# Design review of a minibinder against YoeB

The target was the putative mRNA interferase YoeB, a bacterial protein. Its site consisted of an exposed strand near the N-terminus and the helices beside it.

Target sequence: MKLVWTLSSWDDYEFWQRTDARMVEKINDLIRNAKRTPFAGLGKPEPLKGDMAGYWSRRITAEHRFVYRVSGSGSEQRLEVIQCRFHYQ

Starting minibinder, 65 residues: NDEDNIEEVVVIDEHAAGGEPEVAATVKYNKKTGEIVSKRKPSAISKKSFLAVLRFVYLAYIKSQ

A model of the two together, with the target as the first chain:
Amino acid sequence: MKLVWTLSSWDDYEFWQRTDARMVEKINDLIRNAKRTPFAGLGKPEPLKGDMAGYWSRRITAEHRFVYRVSGSGSEQRLEVIQCRFHYQ
Amino acid sequence: NDEDNIEEVVVIDEHAAGGEPEVAATVKYNKKTGEIVSKRKPSAISKKSFLAVLRFVYLAYIKSQ
Repeated sequence: MKLVWTLSSWDDYEFWQRTDARMVEKINDLIRNAKRTPFAGLGKPEPLKGDMAGYWSRRITAEHRFVYRVSGSGSEQRLEVIQCRFHYQ
Repeated sequence: NDEDNIEEVVVIDEHAAGGEPEVAATVKYNKKTGEIVSKRKPSAISKKSFLAVLRFVYLAYIKSQ
């Protein structure tokens, strides 16, 4: 499964790389788990609604969410990271 | 074979000047060995951001051990 970041979600990840290595490790664990089981497992995955329908959220901490989408099929399946800092909406 | 273990990380510039999303960086690595197989920085991502992509690959490799 291909891992895809946006510049926005990559900025979130770089923020954690320079400020809090514990958050980086949590996010890496979420990515690995989401690759194995996209819609279940670590961080209480839940589907988002409204303008974010089609995206999923997992908890990093109380204040921060890992927002992602799974698209494509087979060898072209992608895990798209949309956000990994702050709460959505 | 080794190609079965190749993973890809892509960074997308969703607000590229042309209005269409563009690939900002691509890294392919062997998820078993951690070896970087190929890397490309085709557009607006900084050298610092590109090095952070490489750091992500290293951390993913270490954590998979």

In the starting design, the binder's first strand paired with the backbone of target Leu3, Trp5 and Leu7, while its helix lay against target Trp10, Tyr13, Glu14 and Ile31. All structures and changes in binding described here were computed rather than measured.

## Round 1

Two mutations were made in the binder's first strand, Glu8→Tyr and Asp13→Tyr, and predicted binding declined. Glu8 had packed against target Lys2 and formed a salt bridge with it, while Asp13 had rested on target Leu7. Tyrosine could not supply that charge pairing, a possible cost, but the variant had no reliable pose to inspect.

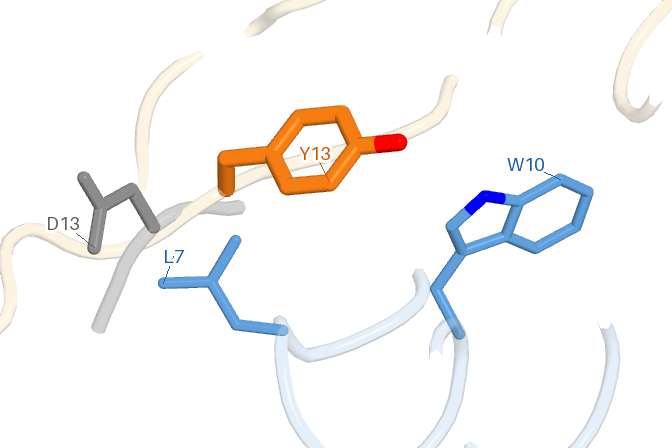
Binder Asp13→Tyr near target Leu7 and Trp10, with the old side chain gray, the new one orange and target residues blue. Here and below, any dashes link polar atoms that lie close in one sampled model; only those that persist from model to model count as bonds in the text.

## Round 2

In the Val10→Phe, Ser49→His and Val53→Trp variant, the modelled interaction was weaker than in the starting design. On the strand, Val10 had touched target Lys2; on the helix, Ser49 had hydrogen-bonded to target Trp10 and Glu14, and Val53 had packed against that tryptophan. Three larger side chains may have crowded the interface, although their placement was uncertain.

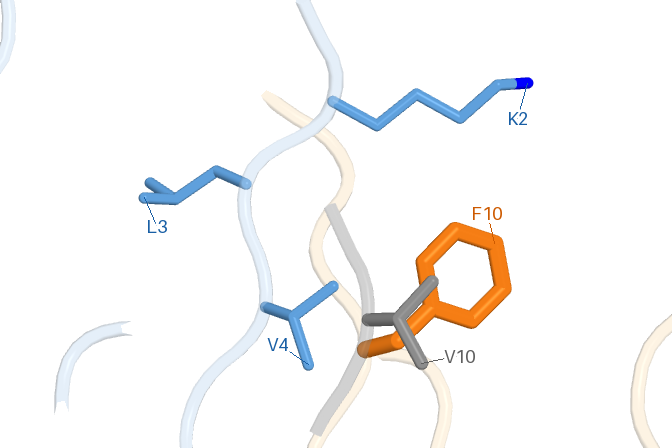
Binder Val10→Phe beside target Lys2, Leu3 and Val4.

## Round 3

The Val9→Tyr, Leu59→Ile and Lys63→Ile variant lost predicted affinity. Val9 had packed against target Leu3, while near the helix's end Leu59 had grazed target Asn28 and Lys63 had lain against target Arg32. No dependable pose emerged. Tyrosine may have been too bulky, and isoleucine generally suits a helix less well than leucine.

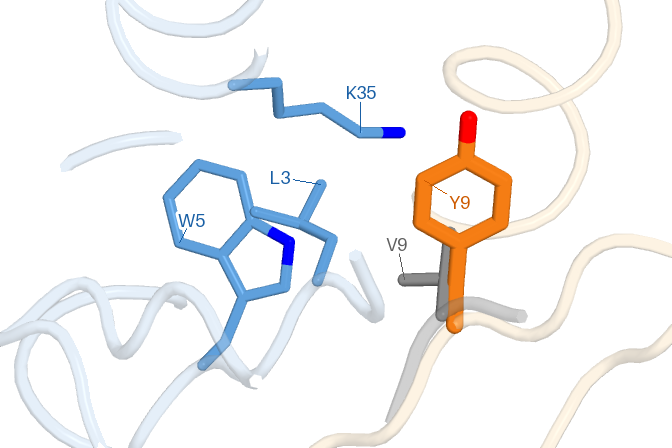
Binder Val9→Tyr with target Leu3, Trp5 and Lys35.

## Round 4

The binder received Glu14→Asp, Tyr29→Ile and Lys48→Arg, and the computed outcome was a decline in binding. Binder Glu14, in the loop after the first strand, had contacted target Thr6 and hydrogen-bonded to the backbone of target Leu7. The shorter aspartate may not have reached, though the new geometry was unresolved. Tyr29 and Lys48 had only brushed target Lys35 and Glu14, respectively.

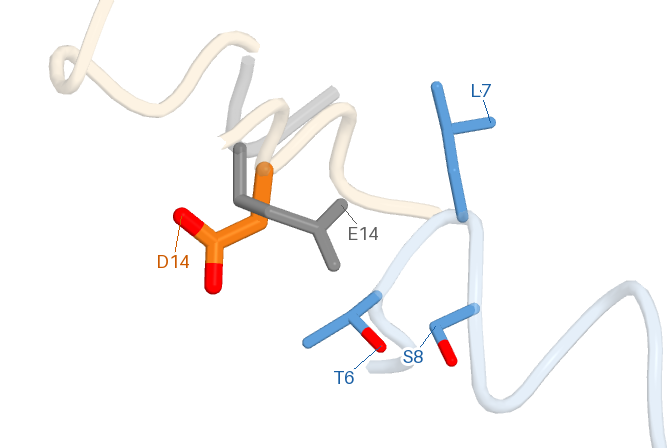
Binder Glu14→Asp near target Thr6, Leu7 and Ser8.

## Round 5

In the Ala25→Val, Arg55→Leu and Ala60→Leu variant, the interaction was predicted to weaken. Neither Ala25 on the second strand nor Ala60 on the helix had held a steady target contact, and Arg55 had only skimmed target Gln17. The variant could not be placed reliably, and the contacts did not explain the loss.

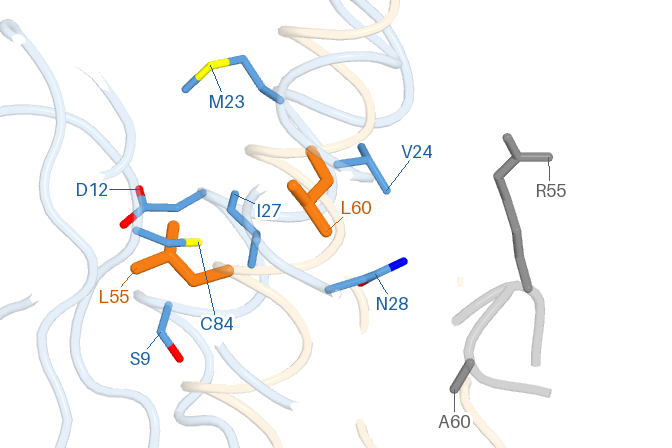
Binder Ala60→Leu and Arg55→Leu, overlaid on the earlier design's pose, with target residues including Met23, Val24, Ile27 and Asn28.

## Round 6

The Glu8→Thr and Asp13→Glu variant lost modelled affinity. Position 13, previously against target Leu7, kept its charge but grew longer, while position 8 lost the acid that had paired with target Lys2. Losing that acid was a plausible cause here and in round 1, but both variants also changed position 13, and neither gave a trustworthy pose.

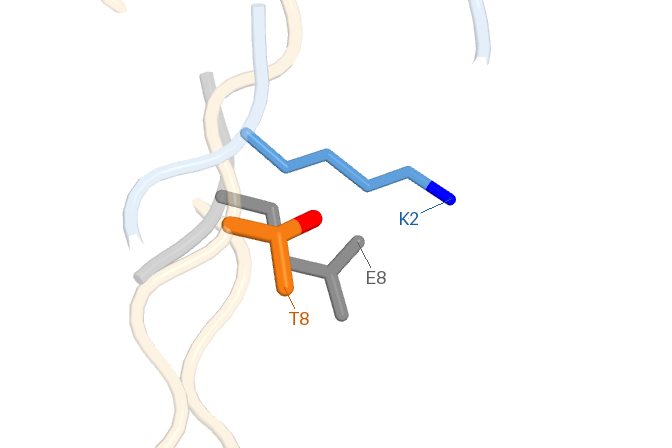
Binder Glu8→Thr beside target Lys2.

## Round 7

Two mutations were made in the binder's helix, Lys48→Glu and Ala60→Leu, and predicted binding improved greatly over the starting design. Leu60 packed against target Asn28 and Arg32, which alanine had not steadily reached. Position 48 gave up its faint contact with target Glu14, and binder Ala52 stopped packing against target Trp10.

The longer nonpolar side chain probably filled space against the target's helix. Leu60 had also appeared in the losing round 5 variant, however, so either its companions there masked a benefit or Glu48 mattered here. Both mutations were carried forward in the best design so far.

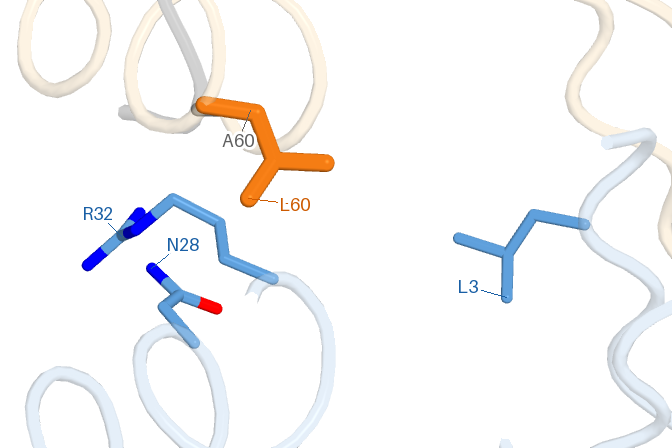
Binder Ala60→Leu with target Leu3, Asn28 and Arg32.

## Round 8

In the Thr26→Ile, Lys41→Asp and Glu48→Thr variant, the computed interaction was much weaker than in the round 7 design. These positions, on the second strand, third strand and helix, had made no lasting target contacts, and the new pose was uncertain. The contacts offered no explanation; an effect on the binder's own fold was possible.

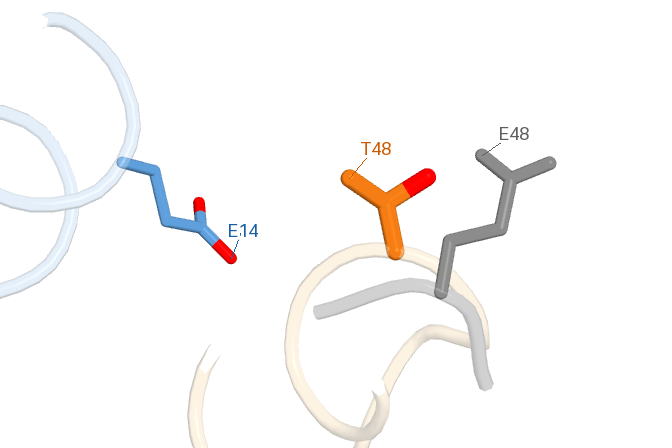
Binder Glu48→Thr with target Glu14.

## Round 9

The Glu8→Val, Ala24→Pro and Ser49→Gln variant lost much of its predicted affinity. Val8 kept neither the packing against target Lys2 nor the backbone bond to target Leu3. Gln49 merely grazed target Trp10 and Glu14, where serine had made hydrogen bonds, and position 24 lost a faint contact with target Leu7.

The binder shifted: its Val11 gained contacts with target Val4 and Trp5, and its Ile12 with target Trp10, but its Glu7, Val9 and Val10 lost contacts with target Lys35, Leu3 and Lys2, respectively. Proline, lacking a backbone hydrogen-bond donor, may also have disturbed the binder's sheet.

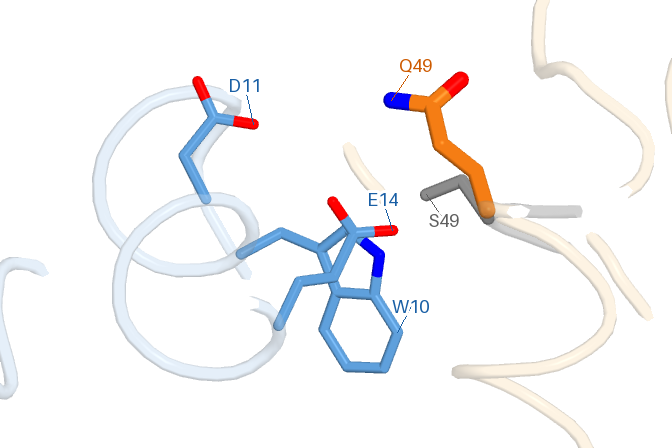
Binder Ser49→Gln near target Trp10, Asp11 and Glu14.

## Round 10

The mutations Asp13→Ser, Tyr29→Asp and Val53→Ala were introduced, and modelled binding fell steeply. Asp13 and Val53 had packed against target Leu7 and Trp10, respectively, and Tyr29 had lightly touched target Lys35. All three replacements were smaller, suggesting lost packing, although there was no reliable pose to confirm it.

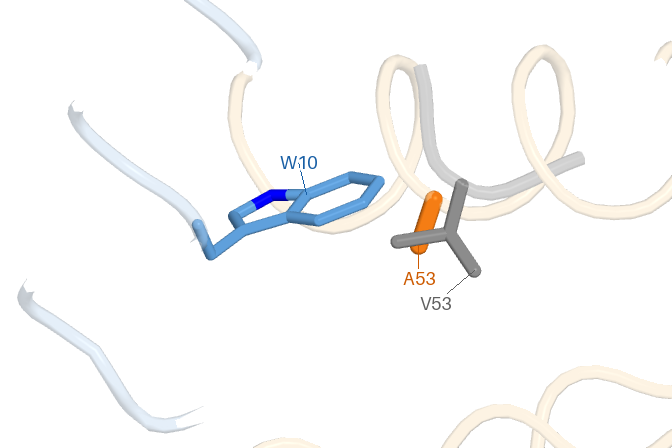
Binder Val53→Ala beside target Trp10.

## Round 11

In the Ile45→Phe and Arg55→Tyr variant, the predicted interaction was greatly weakened. Ile45, in the loop before the helix, had just reached target Trp10, and Arg55 had just reached target Gln17. With aromatic rings at both positions, the binder had no well-defined placement. The marginal earlier contacts did not account for so large a loss.

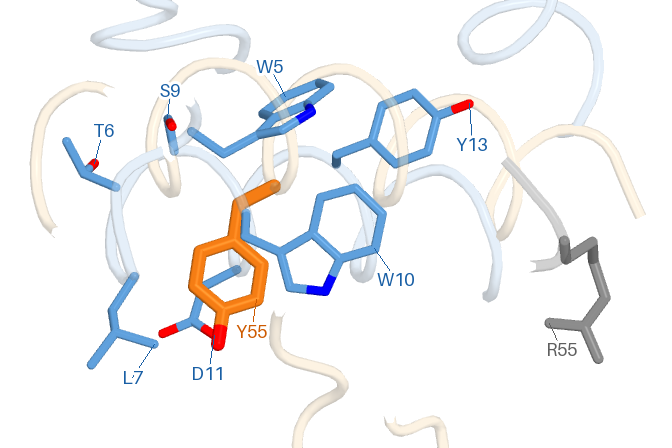
Binder Arg55→Tyr, overlaid on the earlier design's pose, with target residues including Trp5, Trp10 and Tyr13.

## Round 12

The Ile45→Val and Leu59→Arg variant lost computed affinity. Position 45 traded a faint contact with target Trp10 for one with target Leu7. Arg59 formed a salt bridge with target Glu25, replacing leucine's light contacts with target Val24, Asn28 and Arg32. Exposed charge pairs compete with water, which may be why the new bridge was not enough.

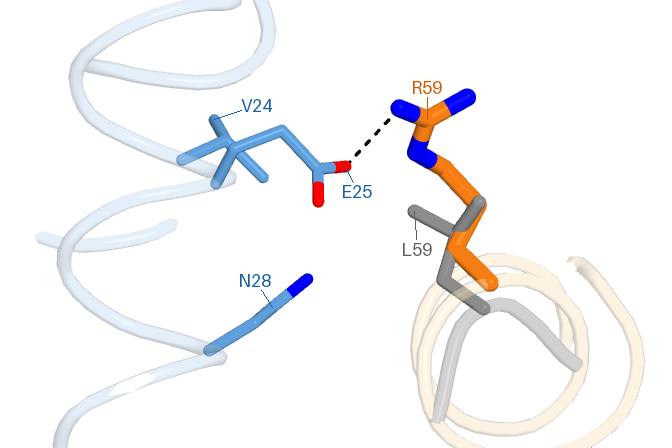
Binder Leu59→Arg near target Val24, Glu25 and Asn28.

## Round 13

The binder received Val11→Asn, Phe56→Met and Leu60→Tyr, and the predicted outcome was a large decline. Val11 had packed against target Trp5, Leu7 and Trp10; Phe56 against target Leu3, Trp5, Trp10, Tyr13 and Ile31; and Leu60 against target Asn28 and Arg32. The new contacts were uncertain, but a polar amide, a flexible methionine and a bulkier tyrosine together probably disrupted this largely hydrophobic core.

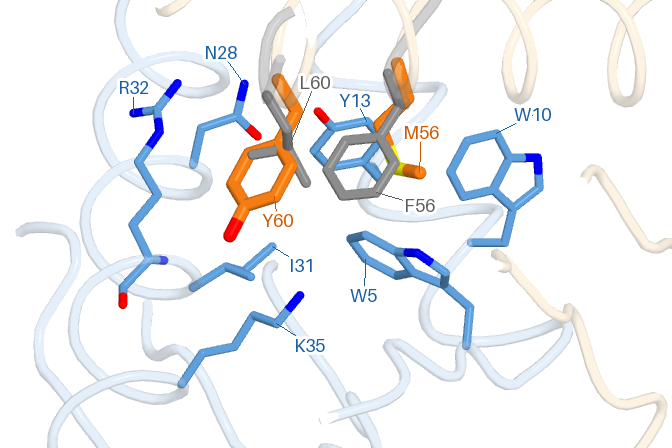
Binder Phe56→Met and Leu60→Tyr with target residues including Trp5, Trp10, Tyr13, Asn28, Ile31 and Arg32.

## Round 14

In the Val10→Phe, Tyr29→Asn and Lys63→Met variant, the modelled interaction was sharply weakened. Val10 had paired with the backbone of target Leu3 and Trp5, and Tyr29 had brushed target Lys35. Lys63 had formed a salt bridge with target Asp29 while lying against the like-charged target Arg32, so methionine removed both an attraction and a possible repulsion. As in round 2, a variant carrying Phe10 lacked a dependable pose, though neither round isolated that mutation.

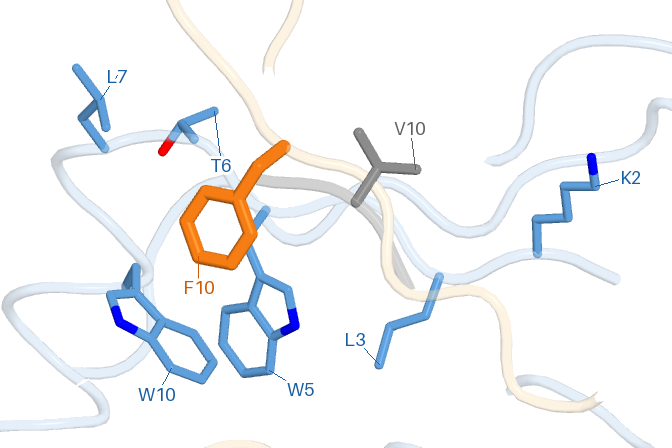
Binder Val10→Phe with target residues including Lys2, Leu3 and Trp5.

## Round 15

The Glu7→Leu, Val9→Leu and Arg55→Trp variant lost a great deal of predicted affinity. Leu7 of the binder only grazed target Met1, whereas glutamate had formed a salt bridge with target Lys35. Position 9 moved its packing from target Leu3 to Trp5, and position 55 still barely reached target Gln17. Binder Tyr61 gained a hydrogen bond to target Lys35, while binder Lys63 stopped packing against target Arg32. The lost salt bridge and altered strand packing plausibly outweighed the gain.

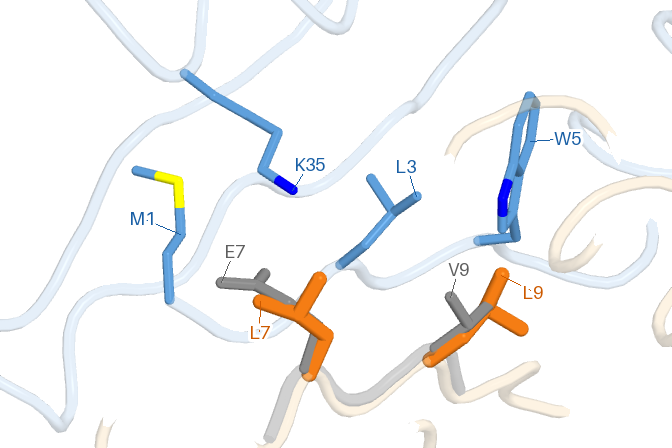
Binder Val9→Leu and Glu7→Leu near target Met1, Leu3, Trp5 and Lys35.

## Round 16

Two helix mutations were made, Ser49→Lys and Val53→Trp, and computed binding dropped steeply. Ser49 had hydrogen-bonded to target Trp10 and Glu14, and Val53 had rested on the same tryptophan. Although lysine could in principle pair with that glutamate, no convincing pose emerged. Together with round 2, this suggested little room for large side chains there.

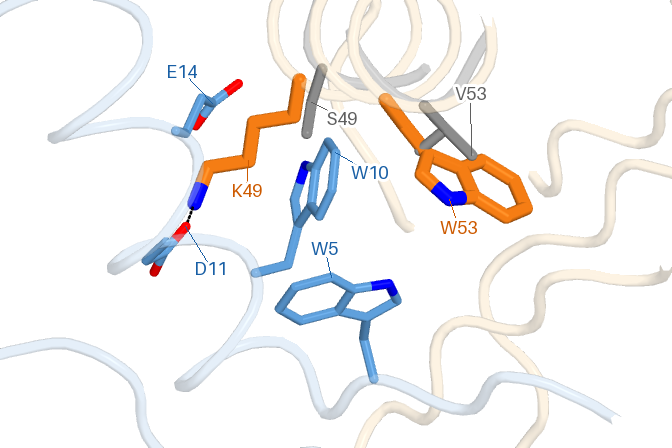
Binder Ser49→Lys and Val53→Trp with target Trp5, Trp10, Asp11 and Glu14.

## Round 17

In the Glu3→Asp, Ser38→Ile and Ala52→Ser variant, the predicted interaction was greatly strengthened relative to the best design so far. On the helix, Ala52 had simply packed against target Glu14; serine hydrogen-bonded to it and packed against target Trp10. Binder Glu14 gained hydrogen bonds to target Ser8, and the backbone of binder Leu59 gained one to target Arg32. Packing was lost between binder Val11 and target Trp10, and between binder Lys63 and target Arg32.

A small hydroxyl beside the target's carboxylate was the most direct explanation. Positions 3 and 38 had no steady target contact before or after, but could have contributed through the fold. All three mutations were kept.

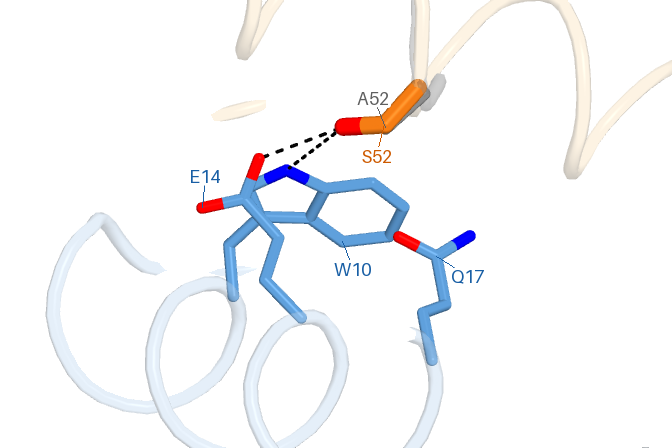
Binder Ala52→Ser near target Trp10, Glu14 and Gln17.

## What the target favored

The round 17 design was the best overall, with far better predicted binding than the start. It carried Glu3→Asp, Ser38→Ile, Lys48→Glu, Ala52→Ser and Ala60→Leu.

Final sequence: NDDDNIEEVVVIDEHAAGGEPEVAATVKYNKKTGEIVIKRKPSAISKESFLSVLRFVYLLYIKSQ

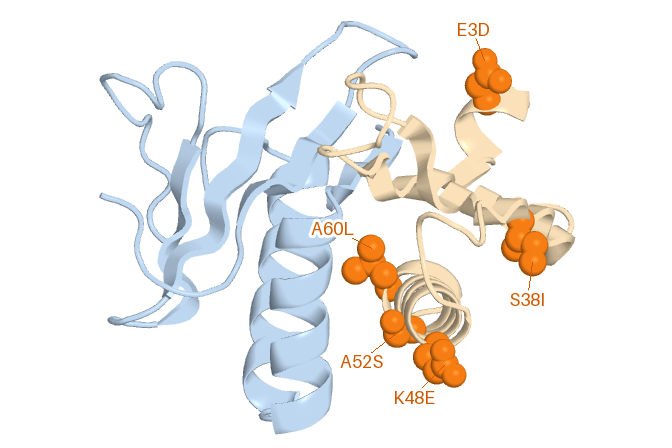
The final complex, with the target pale blue, the binder pale orange and side chains that differ from the start as orange spheres.

The predictions favored a binder strand paired with target Leu3, Trp5 and Leu7, with compact β-branched side chains at binder positions 9 to 12. Acids flanked this stretch: binder Glu7 and Glu8 met target Lys35 and Lys2, and binder Glu14 hydrogen-bonded to target Leu7 and Ser8.

On the binder's helix, they favored small hydroxyl-bearing residues at 49 and 52, facing target Trp10 and Glu14, and valine at 53 against that tryptophan. Binder Phe56 occupied the hydrophobic center, Leu60 lay against target Asn28, Ile31 and Arg32, and Tyr61 hydrogen-bonded to target Lys35.

The predictions disfavored variants that removed the acids at binder positions 7 or 8, enlarged 9, 10 or 49, enlarged or shrank 53, put leucine or aromatics at 55, or replaced the core at 11, 56 and 60. Because every round combined mutations, each single-position preference remained an inference.